# Side chains at the interface of a nanobody and dihydroneopterin aldolase

The starting design is a 123-residue nanobody (VHH) that sits against helices and neighbouring loops of bacterial dihydroneopterin aldolase. All structures and binding outcomes here are computational estimates, and none has been measured.

Target sequence: MSQKITTLIKDHEFETIIGMLDFERTTPQKVRMNASFCSSGFIDYVSVIEFIEKFYNERKFKSVEESLEATSKALKENFKDLISLNLEILKIEILKNATVGAKIESVY

Starting design: EVQLVESGGGVVQPGRSLRLSCAASGFTFSDYTMHWVRQAPGKGLEWIGNILVGGDTFYNPSLKSLVTISRDDSTNTLYLQMNSLRAEDTAIYYCARNPPSYHSTNPSQLDYWGKGTLVTVSS

In silico complex, binder last:
């Protein structure tokens, strides 16, 4: 029998400096994170959430795409048992009636 | 076996700087986030900060302007630089290792600890 458990983080919102526009570089904006991951050993999803928030707030990324690449790498480095990751970051305040963003899919 | 040995503690005057070291052995040091934690006399544990694999650092907001954490993966050594020391910085200073399953500022989630090094700031 083959079974695979995917851990889910859905609709987690936090504020961060992200984006290339002048106001984005100084004004925190709310983003929505969705993630899923598989691991060979236990990984605590609260720890993953807190890691991502702190990493974003330290790095103050200039683009969602840059943030996804750097965060995917940092997660593997700091959670060694990580096998795969889907990570999506949406800017939910930049447009009145739409959310925009990007997603990375990583297999390690 | 995992071992963490702090050094560099001692008596210093207020306003001075001090650099603590933590020598690590028994594990692949470069693969682990490492933390500094302190305990003042009669007080609970206070998380100081950590340094990730990759070099990013995070600090307790109340201490951020006073401390700098660095690591040297080639010598398996973690460092804590403390500046402008005050009497309230008197404490036992511990280094500790982050386990693979967790990543938080809560000292109870850290898996291996050193024995600590005492820093006394006395005028």
């Amino acid at each position: 029998m083959s079974q695979k458990i995917t851990t889910l983080i859905k609709d987690h919102e936090f504020e961060t400096i992200i984006g290339m526009l002048d106001f984005e570089r100084t004004t925190p904006q709310k983003v929505r994170m969705n993630a899923s991951f598989c691991s060979s050993g236990f990984i605590d999803y609260v720890s993953v959430i807190e890691f991502i928030e702190k990493f974003y707030n330290e790095r103050k990324f200039k683009s969602v795409e840059e943030s996804l690449e750097a965060t995917s790498k940092a997660l593997k480095e700091n959670f060694k048992d990580l096998i795969s990751l889907n990570l999506e970051i949406l800017k939910i305040e930049i447009l009145k009636n739409a959310t925009v963003g990007a997603k990375i899919e990583s297999v390690y | 076996e995992v071992q963490l040995v702090e050094s560099g503690g001692g008596v210093v005057q207020p306003g001075r700087s001090l650099r603590l070291s933590c020598a690590a052995s028994g594990f692949t040091f470069s693969d682990y986030t490492m933390h500094w934690v302190r305990q003042a006399p009669g007080k609970g544990l206070e998380w100081i900060g950590n340094i990730l694999v990759g070099g990013d650092t995070f600090y307790n907001p109340s201490l951020k302007s006073l401390v700098t954490i660095s690591r040297d993966d080639s010598t398996n050594t973690l460092y804590l630089q403390m500046n402008s020391l005050r009497a309230e910085d008197t404490a036992i200073y511990y280094c500790a290792r982050n386990p693979p399953s967790y990543h938080s500022t809560n000292p109870s989630q850290l898996d291996y600890w050193g024995k600590g090094t005492l820093v006394t700031v006395s005028s």

Residues are numbered sequentially along each chain, not by an antibody scheme.

All three binding loops (CDRs) take part. In CDR1, Asp31 forms a salt bridge with target Lys80, and Thr33 hydrogen-bonds to target Asn78. In CDR2, Leu52 rests on target Phe51, Val53 on target Glu77 and Asn78, and Phe58 on target Lys54 and Glu58, while Asp56 pairs with target Arg59. In CDR3, Ser101 and Tyr102 hold the target's loop at Phe42 and Asp44, and His103 lies against target Phe51 and Phe79.

## Step 1: p.His103Phe

The predicted binding call for p.His103Phe is a gain. This CDR3 position keeps its backbone hydrogen bond to target Ser47 and its contacts with Phe51 and Phe79, and now also presses against the target's helix at Ser47, Glu50 and Lys54. Binder Thr105 gains a backbone hydrogen bond to target Glu50 and contact with Lys54. The larger, less polar ring probably covers the helix better. Phe103 enters the working design.

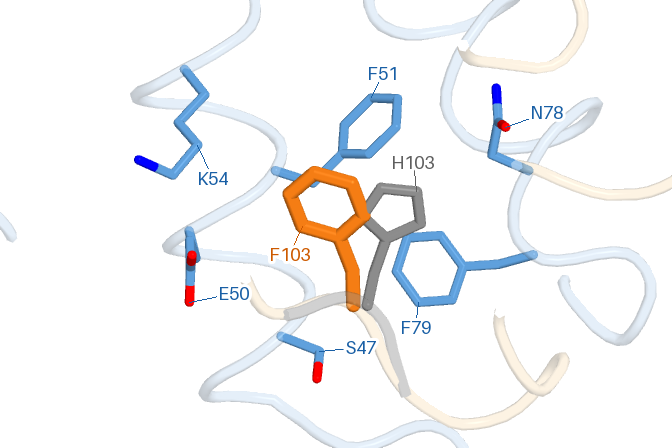
p.His103Phe, with the old side chain gray, the new one orange, and target residues including Glu50, Phe51 and Lys54 blue. Here and below, any dashes link polar atoms that lie close in one sampled model; a bond that most other predictions lack is treated as absent in the text.

## Step 2: p.Tyr102Leu

Variant p.Tyr102Leu is predicted to be affinity-lowering. The CDR3 tyrosine lies on target Phe42 and Asp44, whereas leucine only grazes target Ser47 and Phe79. Binder Ser101 loses its Phe42 packing and its backbone bond to Asp44, and binder Phe103 leaves Phe79, suggesting that the tyrosine helps seat its neighbours. Tyr102 stays.

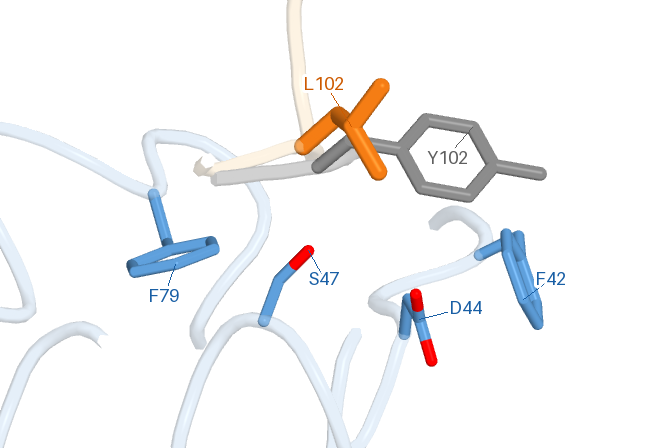
p.Tyr102Leu beside target Phe42, Asp44, Ser47 and Phe79.

## Step 3: p.Tyr102Ile

Bearing p.Tyr102Ile, the binder is expected to bind less strongly. Isoleucine also gives up target Phe42 and Asp44. Binder Ser101 and Phe103 lose packing on target Phe42 and Phe79, respectively, and binder Thr105 loses its bond to target Glu50. A branched hydrophobic group seems a poor substitute for the flat ring, and Tyr102 remains.

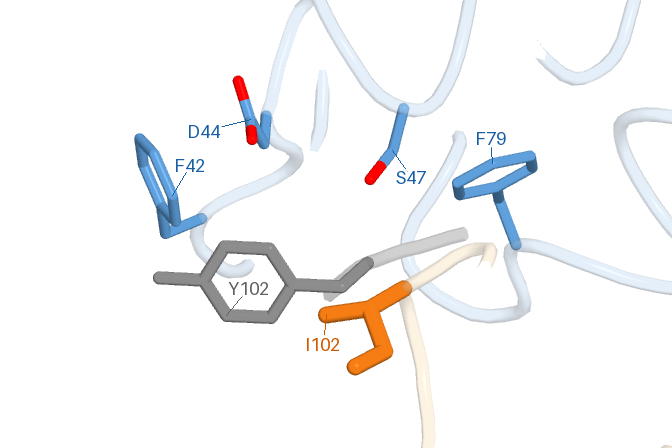
p.Tyr102Ile beside target Phe42, Asp44, Ser47 and Phe79.

## Step 4: p.Phe103Tyr

Modelled engagement of the target by the p.Phe103Tyr variant intensifies. Tyrosine keeps the backbone bond to target Ser47 and the packing on Ser47, Glu50 and Phe51, but no longer rests on Lys54 or Phe79. Its hydroxyl may suit a partly exposed site, although the contacts do not explain the gain. Tyr103 is carried forward.

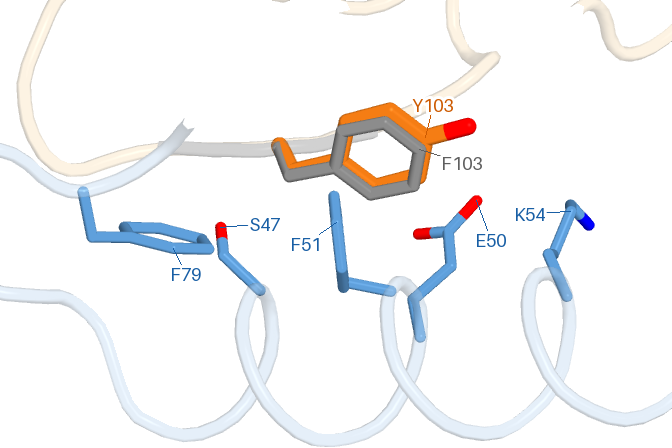
p.Phe103Tyr with target Ser47, Glu50, Phe51, Lys54 and Phe79.

## Step 5: p.Gly54Asn

The computed binding call for p.Gly54Asn is a large loss. This CDR2 glycine only brushes target Glu77, yet the variant cannot be placed reliably. The loop may need a backbone shape that glycine adopts easily, or may lack room for a side chain. Gly54 stays.

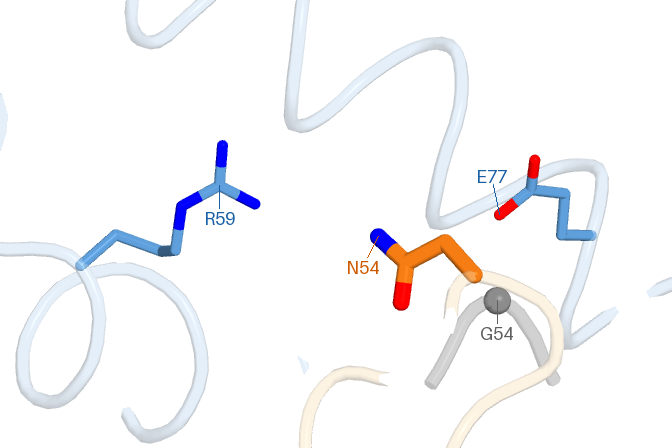
p.Gly54Asn near target Arg59 and Glu77.

## Step 6: p.Asp56Phe

Variant p.Asp56Phe is modelled as strongly affinity-lowering. The CDR2 aspartate touches target Phe55 and forms a salt bridge with Arg59. Phenylalanine lies against target Glu58 and Arg59 instead, which apparently cannot repay the lost charge pair. Asp56 is kept.

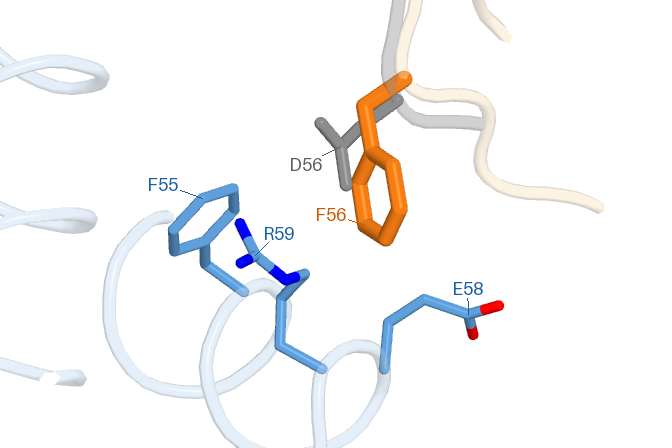
p.Asp56Phe with target Phe55, Glu58 and Arg59.

## Step 7: p.Tyr103Pro

With p.Tyr103Pro, the binder is predicted to bind far less strongly. No dependable binding arrangement emerges. Proline removes the ring that covers target Glu50 and Phe51, and its constrained backbone, lacking an amide hydrogen, may disturb the bond to target Ser47. Tyr103 stays.

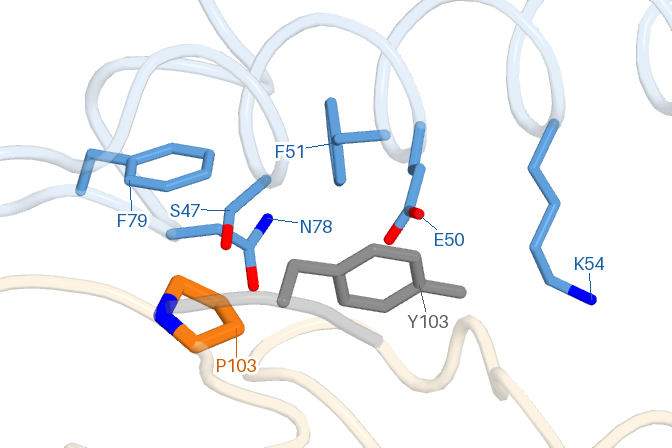
p.Tyr103Pro among target residues including Ser47, Glu50 and Phe51.

## Step 8: p.Leu52Asn

Predicted engagement by the p.Leu52Asn variant wanes sharply. The CDR2 leucine meets target Phe51, while the variant's placement is uncertain. A polar amide is probably a poor partner for that hydrophobic ring. The working design keeps Leu52.

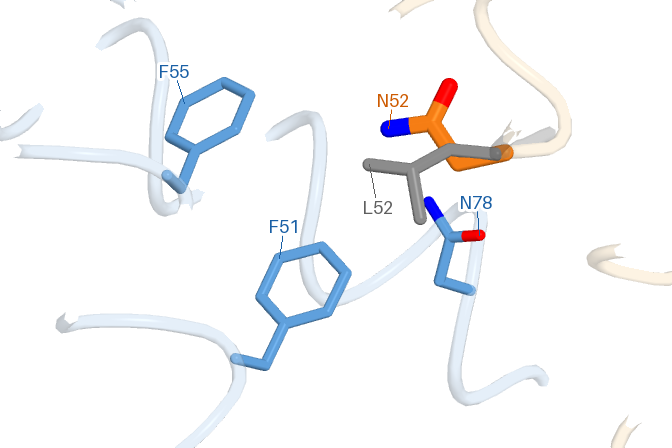
p.Leu52Asn, laid onto the earlier design's pose, with target Phe51, Phe55 and Asn78.

## Step 9: p.Thr33Ile

For p.Thr33Ile, the predicted binding call is a gain. This CDR1 position trades its hydrogen bond to target Asn78 for packing against the same residue. Isoleucine keeps threonine's branched shape and is easier to remove from water, which may outweigh the lost bond. Ile33 joins Tyr103 in the working design.

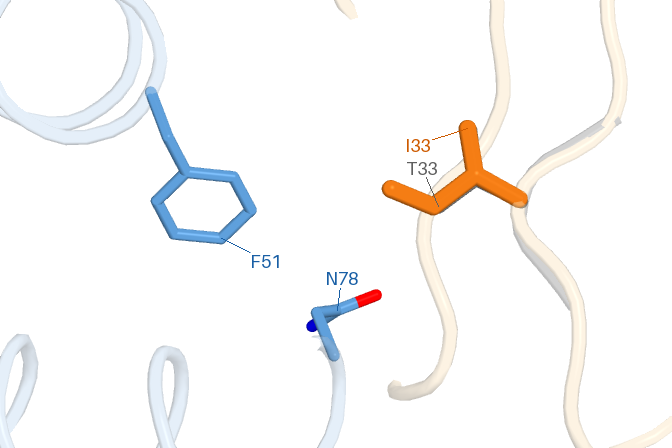
p.Thr33Ile beside target Phe51 and Asn78.

## Step 10: p.Tyr103Gln

Variant p.Tyr103Gln is predicted to lower affinity greatly. The model gives no trustworthy position for it. Flexible, polar glutamine presumably cannot replace the broad face that tyrosine lays on target Ser47, Glu50 and Phe51. Tyr103 remains.

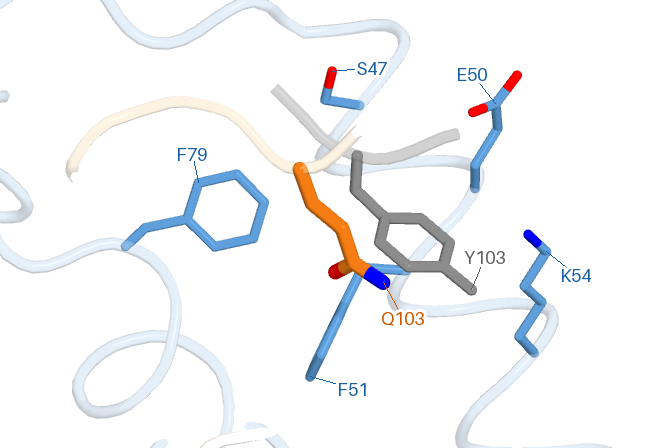
p.Tyr103Gln with target Ser47, Glu50, Phe51, Lys54 and Phe79.

## Step 11: p.Ser101Tyr

Bearing p.Ser101Tyr, the binder is expected to bind much more weakly. The small CDR3 serine hydrogen-bonds to the backbone of target Phe42 and pairs backbone to backbone with Asp44. With tyrosine the complex is poorly defined, perhaps because the rigid ring prevents this close approach. Ser101 stays.

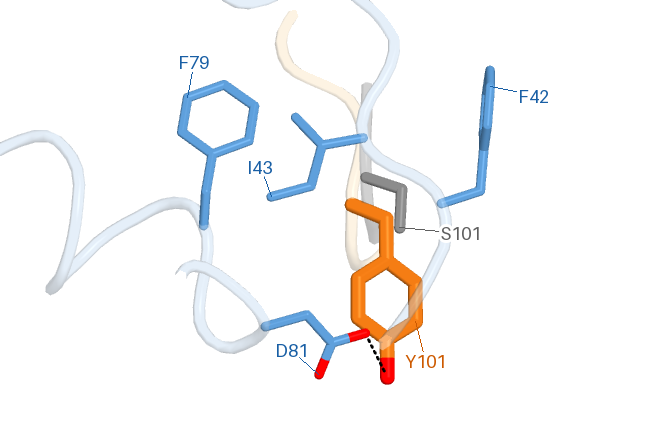
p.Ser101Tyr near target Phe42, Ile43, Phe79 and Asp81.

## Step 12: p.Tyr103His

Computed engagement by the p.Tyr103His variant falls steeply. The smaller, more polar ring may cover target Glu50 and Phe51 less well, and the binder has no reliable placement. The starting design does sit on the target with His103, but it has Thr33, so the background may matter. Tyr103 is retained.

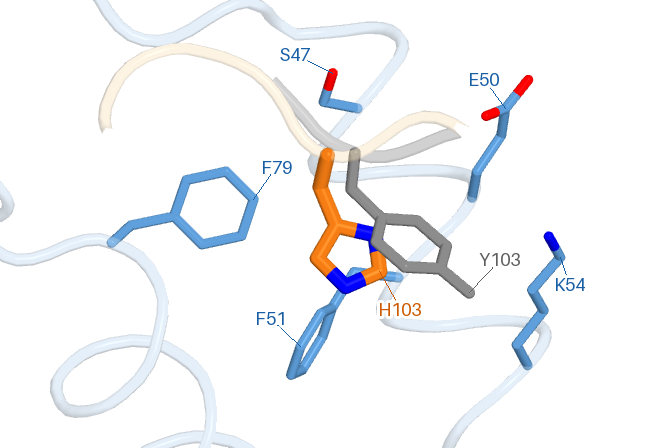
p.Tyr103His with target Ser47, Glu50, Phe51, Lys54 and Phe79.

## Step 13: p.Val53Leu

The modelled binding call for p.Val53Leu is a loss. Leucine preserves this CDR2 position's packing on target Glu77 and Asn78 and its backbone bond to Asn78. However, binder Asp31 no longer rests against target Lys80, so the longer side chain may nudge CDR1 aside. Val53 stays.

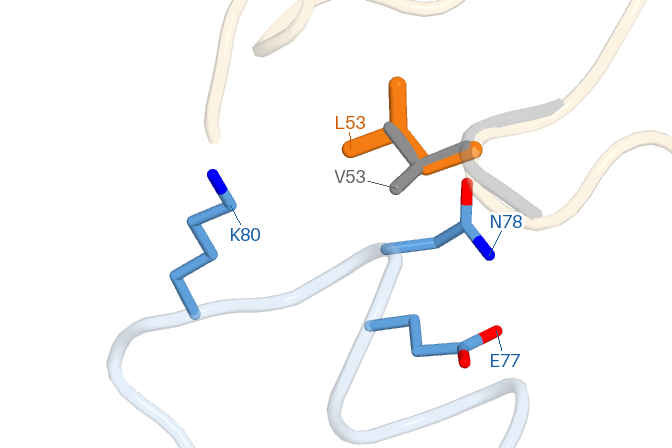
p.Val53Leu beside target Glu77, Asn78 and Lys80.

## Step 14: p.Asp56Tyr

Variant p.Asp56Tyr is computed to be affinity-lowering. Tyrosine keeps contact with target Phe55 and both touches and hydrogen-bonds to Arg59, but the salt bridge is gone. A neutral hydrogen bond seems only a partial replacement for the charge. Asp56 remains.

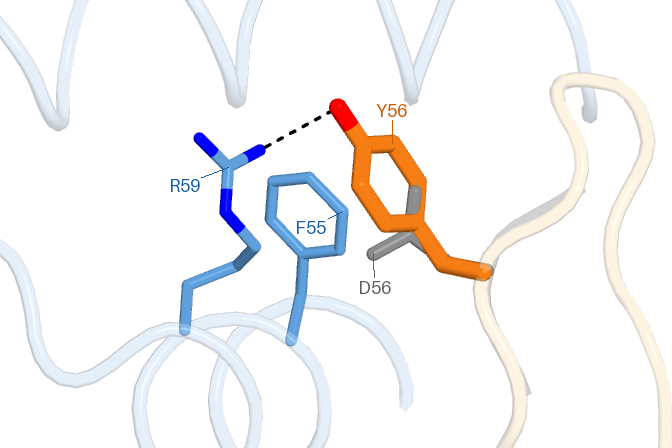
p.Asp56Tyr with target Phe55 and Arg59.

## Step 15: p.Ser101Arg

Carrying p.Ser101Arg, the binder is predicted to bind less strongly. Arginine retains the packing on target Phe42 and the backbone pairing with Asp44. It loses serine's hydrogen bond to the Phe42 backbone, a likely source of the cost. Ser101 is kept.

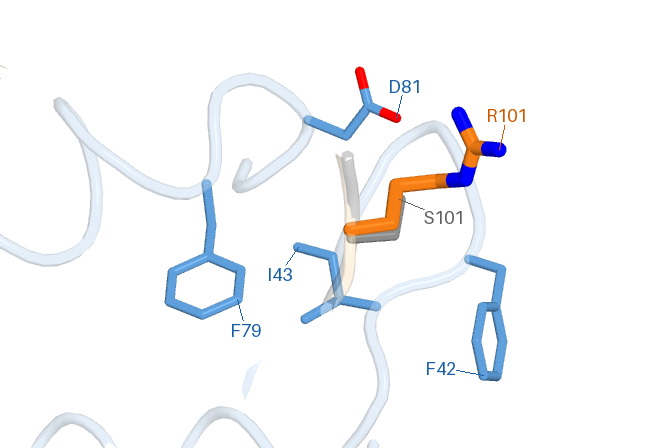
p.Ser101Arg near target Phe42, Ile43, Phe79 and Asp81.

## Step 16: p.Tyr103Val

Expected engagement by the p.Tyr103Val variant wanes greatly. Its position on the target is unresolved. Valine is hydrophobic but probably too short to span target Ser47, Glu50 and Phe51 as tyrosine does. Tyr103 stays.

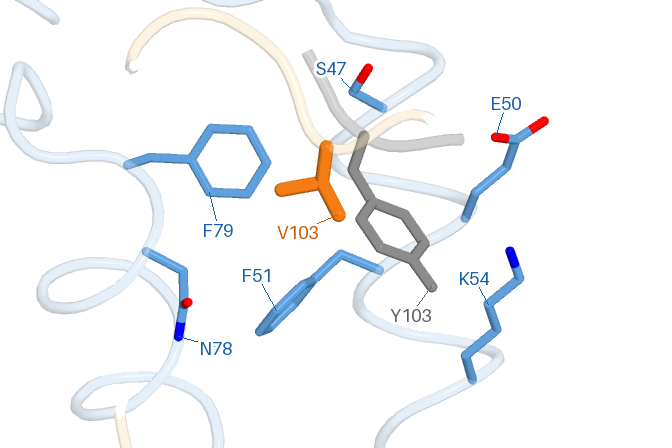
p.Tyr103Val among target residues including Ser47, Glu50 and Phe51.

## Step 17: p.Tyr102Leu

The predicted binding call for p.Tyr102Leu, now alongside Ile33 and Tyr103, is a loss. Leucine reaches target Asp44 this time but still misses Phe42, supporting the idea that the ring's contact there matters. Tyr102 remains.

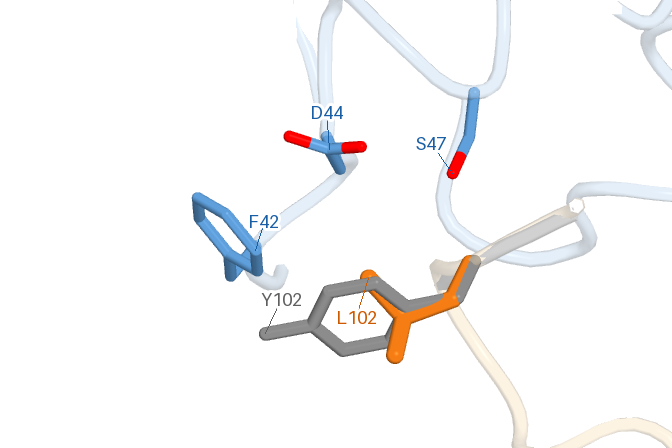
p.Tyr102Leu beside target Phe42, Asp44 and Ser47.

## What this target wants from a binder

The best design is p.Thr33Ile/p.His103Tyr, which has a confidently modelled interface and is predicted to bind far better than the start.

Final design: EVQLVESGGGVVQPGRSLRLSCAASGFTFSDYIMHWVRQAPGKGLEWIGNILVGGDTFYNPSLKSLVTISRDDSTNTLYLQMNSLRAEDTAIYYCARNPPSYYSTNPSQLDYWGKGTLVTVSS

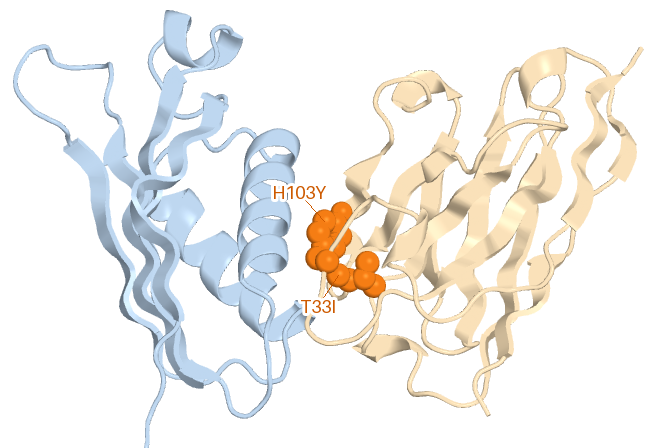
The final complex, with the target pale blue, the binder pale orange, and the side chains of p.Thr33Ile/p.His103Tyr as orange spheres.

In this design, binder framework residue Lys64 also forms a salt bridge with target Glu58, and binder Phe58 reaches target Phe55. Neither contact can be assigned to a single step.

The predictions favor a large aromatic ring at binder position 103, with tyrosine the best of those tried, lying on the target's helix at Ser47, Glu50 and Phe51. Beside it, they favor small, hydrogen-bonding Ser101 and aromatic Tyr102 against the target's loop at Phe42 and Asp44. In the binder's other loops, they favor hydrophobic Ile33 on target Asn78, Leu52 on target Phe51, compact Val53 and Gly54, and negatively charged Asp56 facing target Arg59.

They disfavor histidine, glutamine, valine or proline at binder position 103, aliphatic replacements at 102, added bulk at 53, 54 or 101, a polar amide at 52, and an aromatic ring in place of the charge at 56.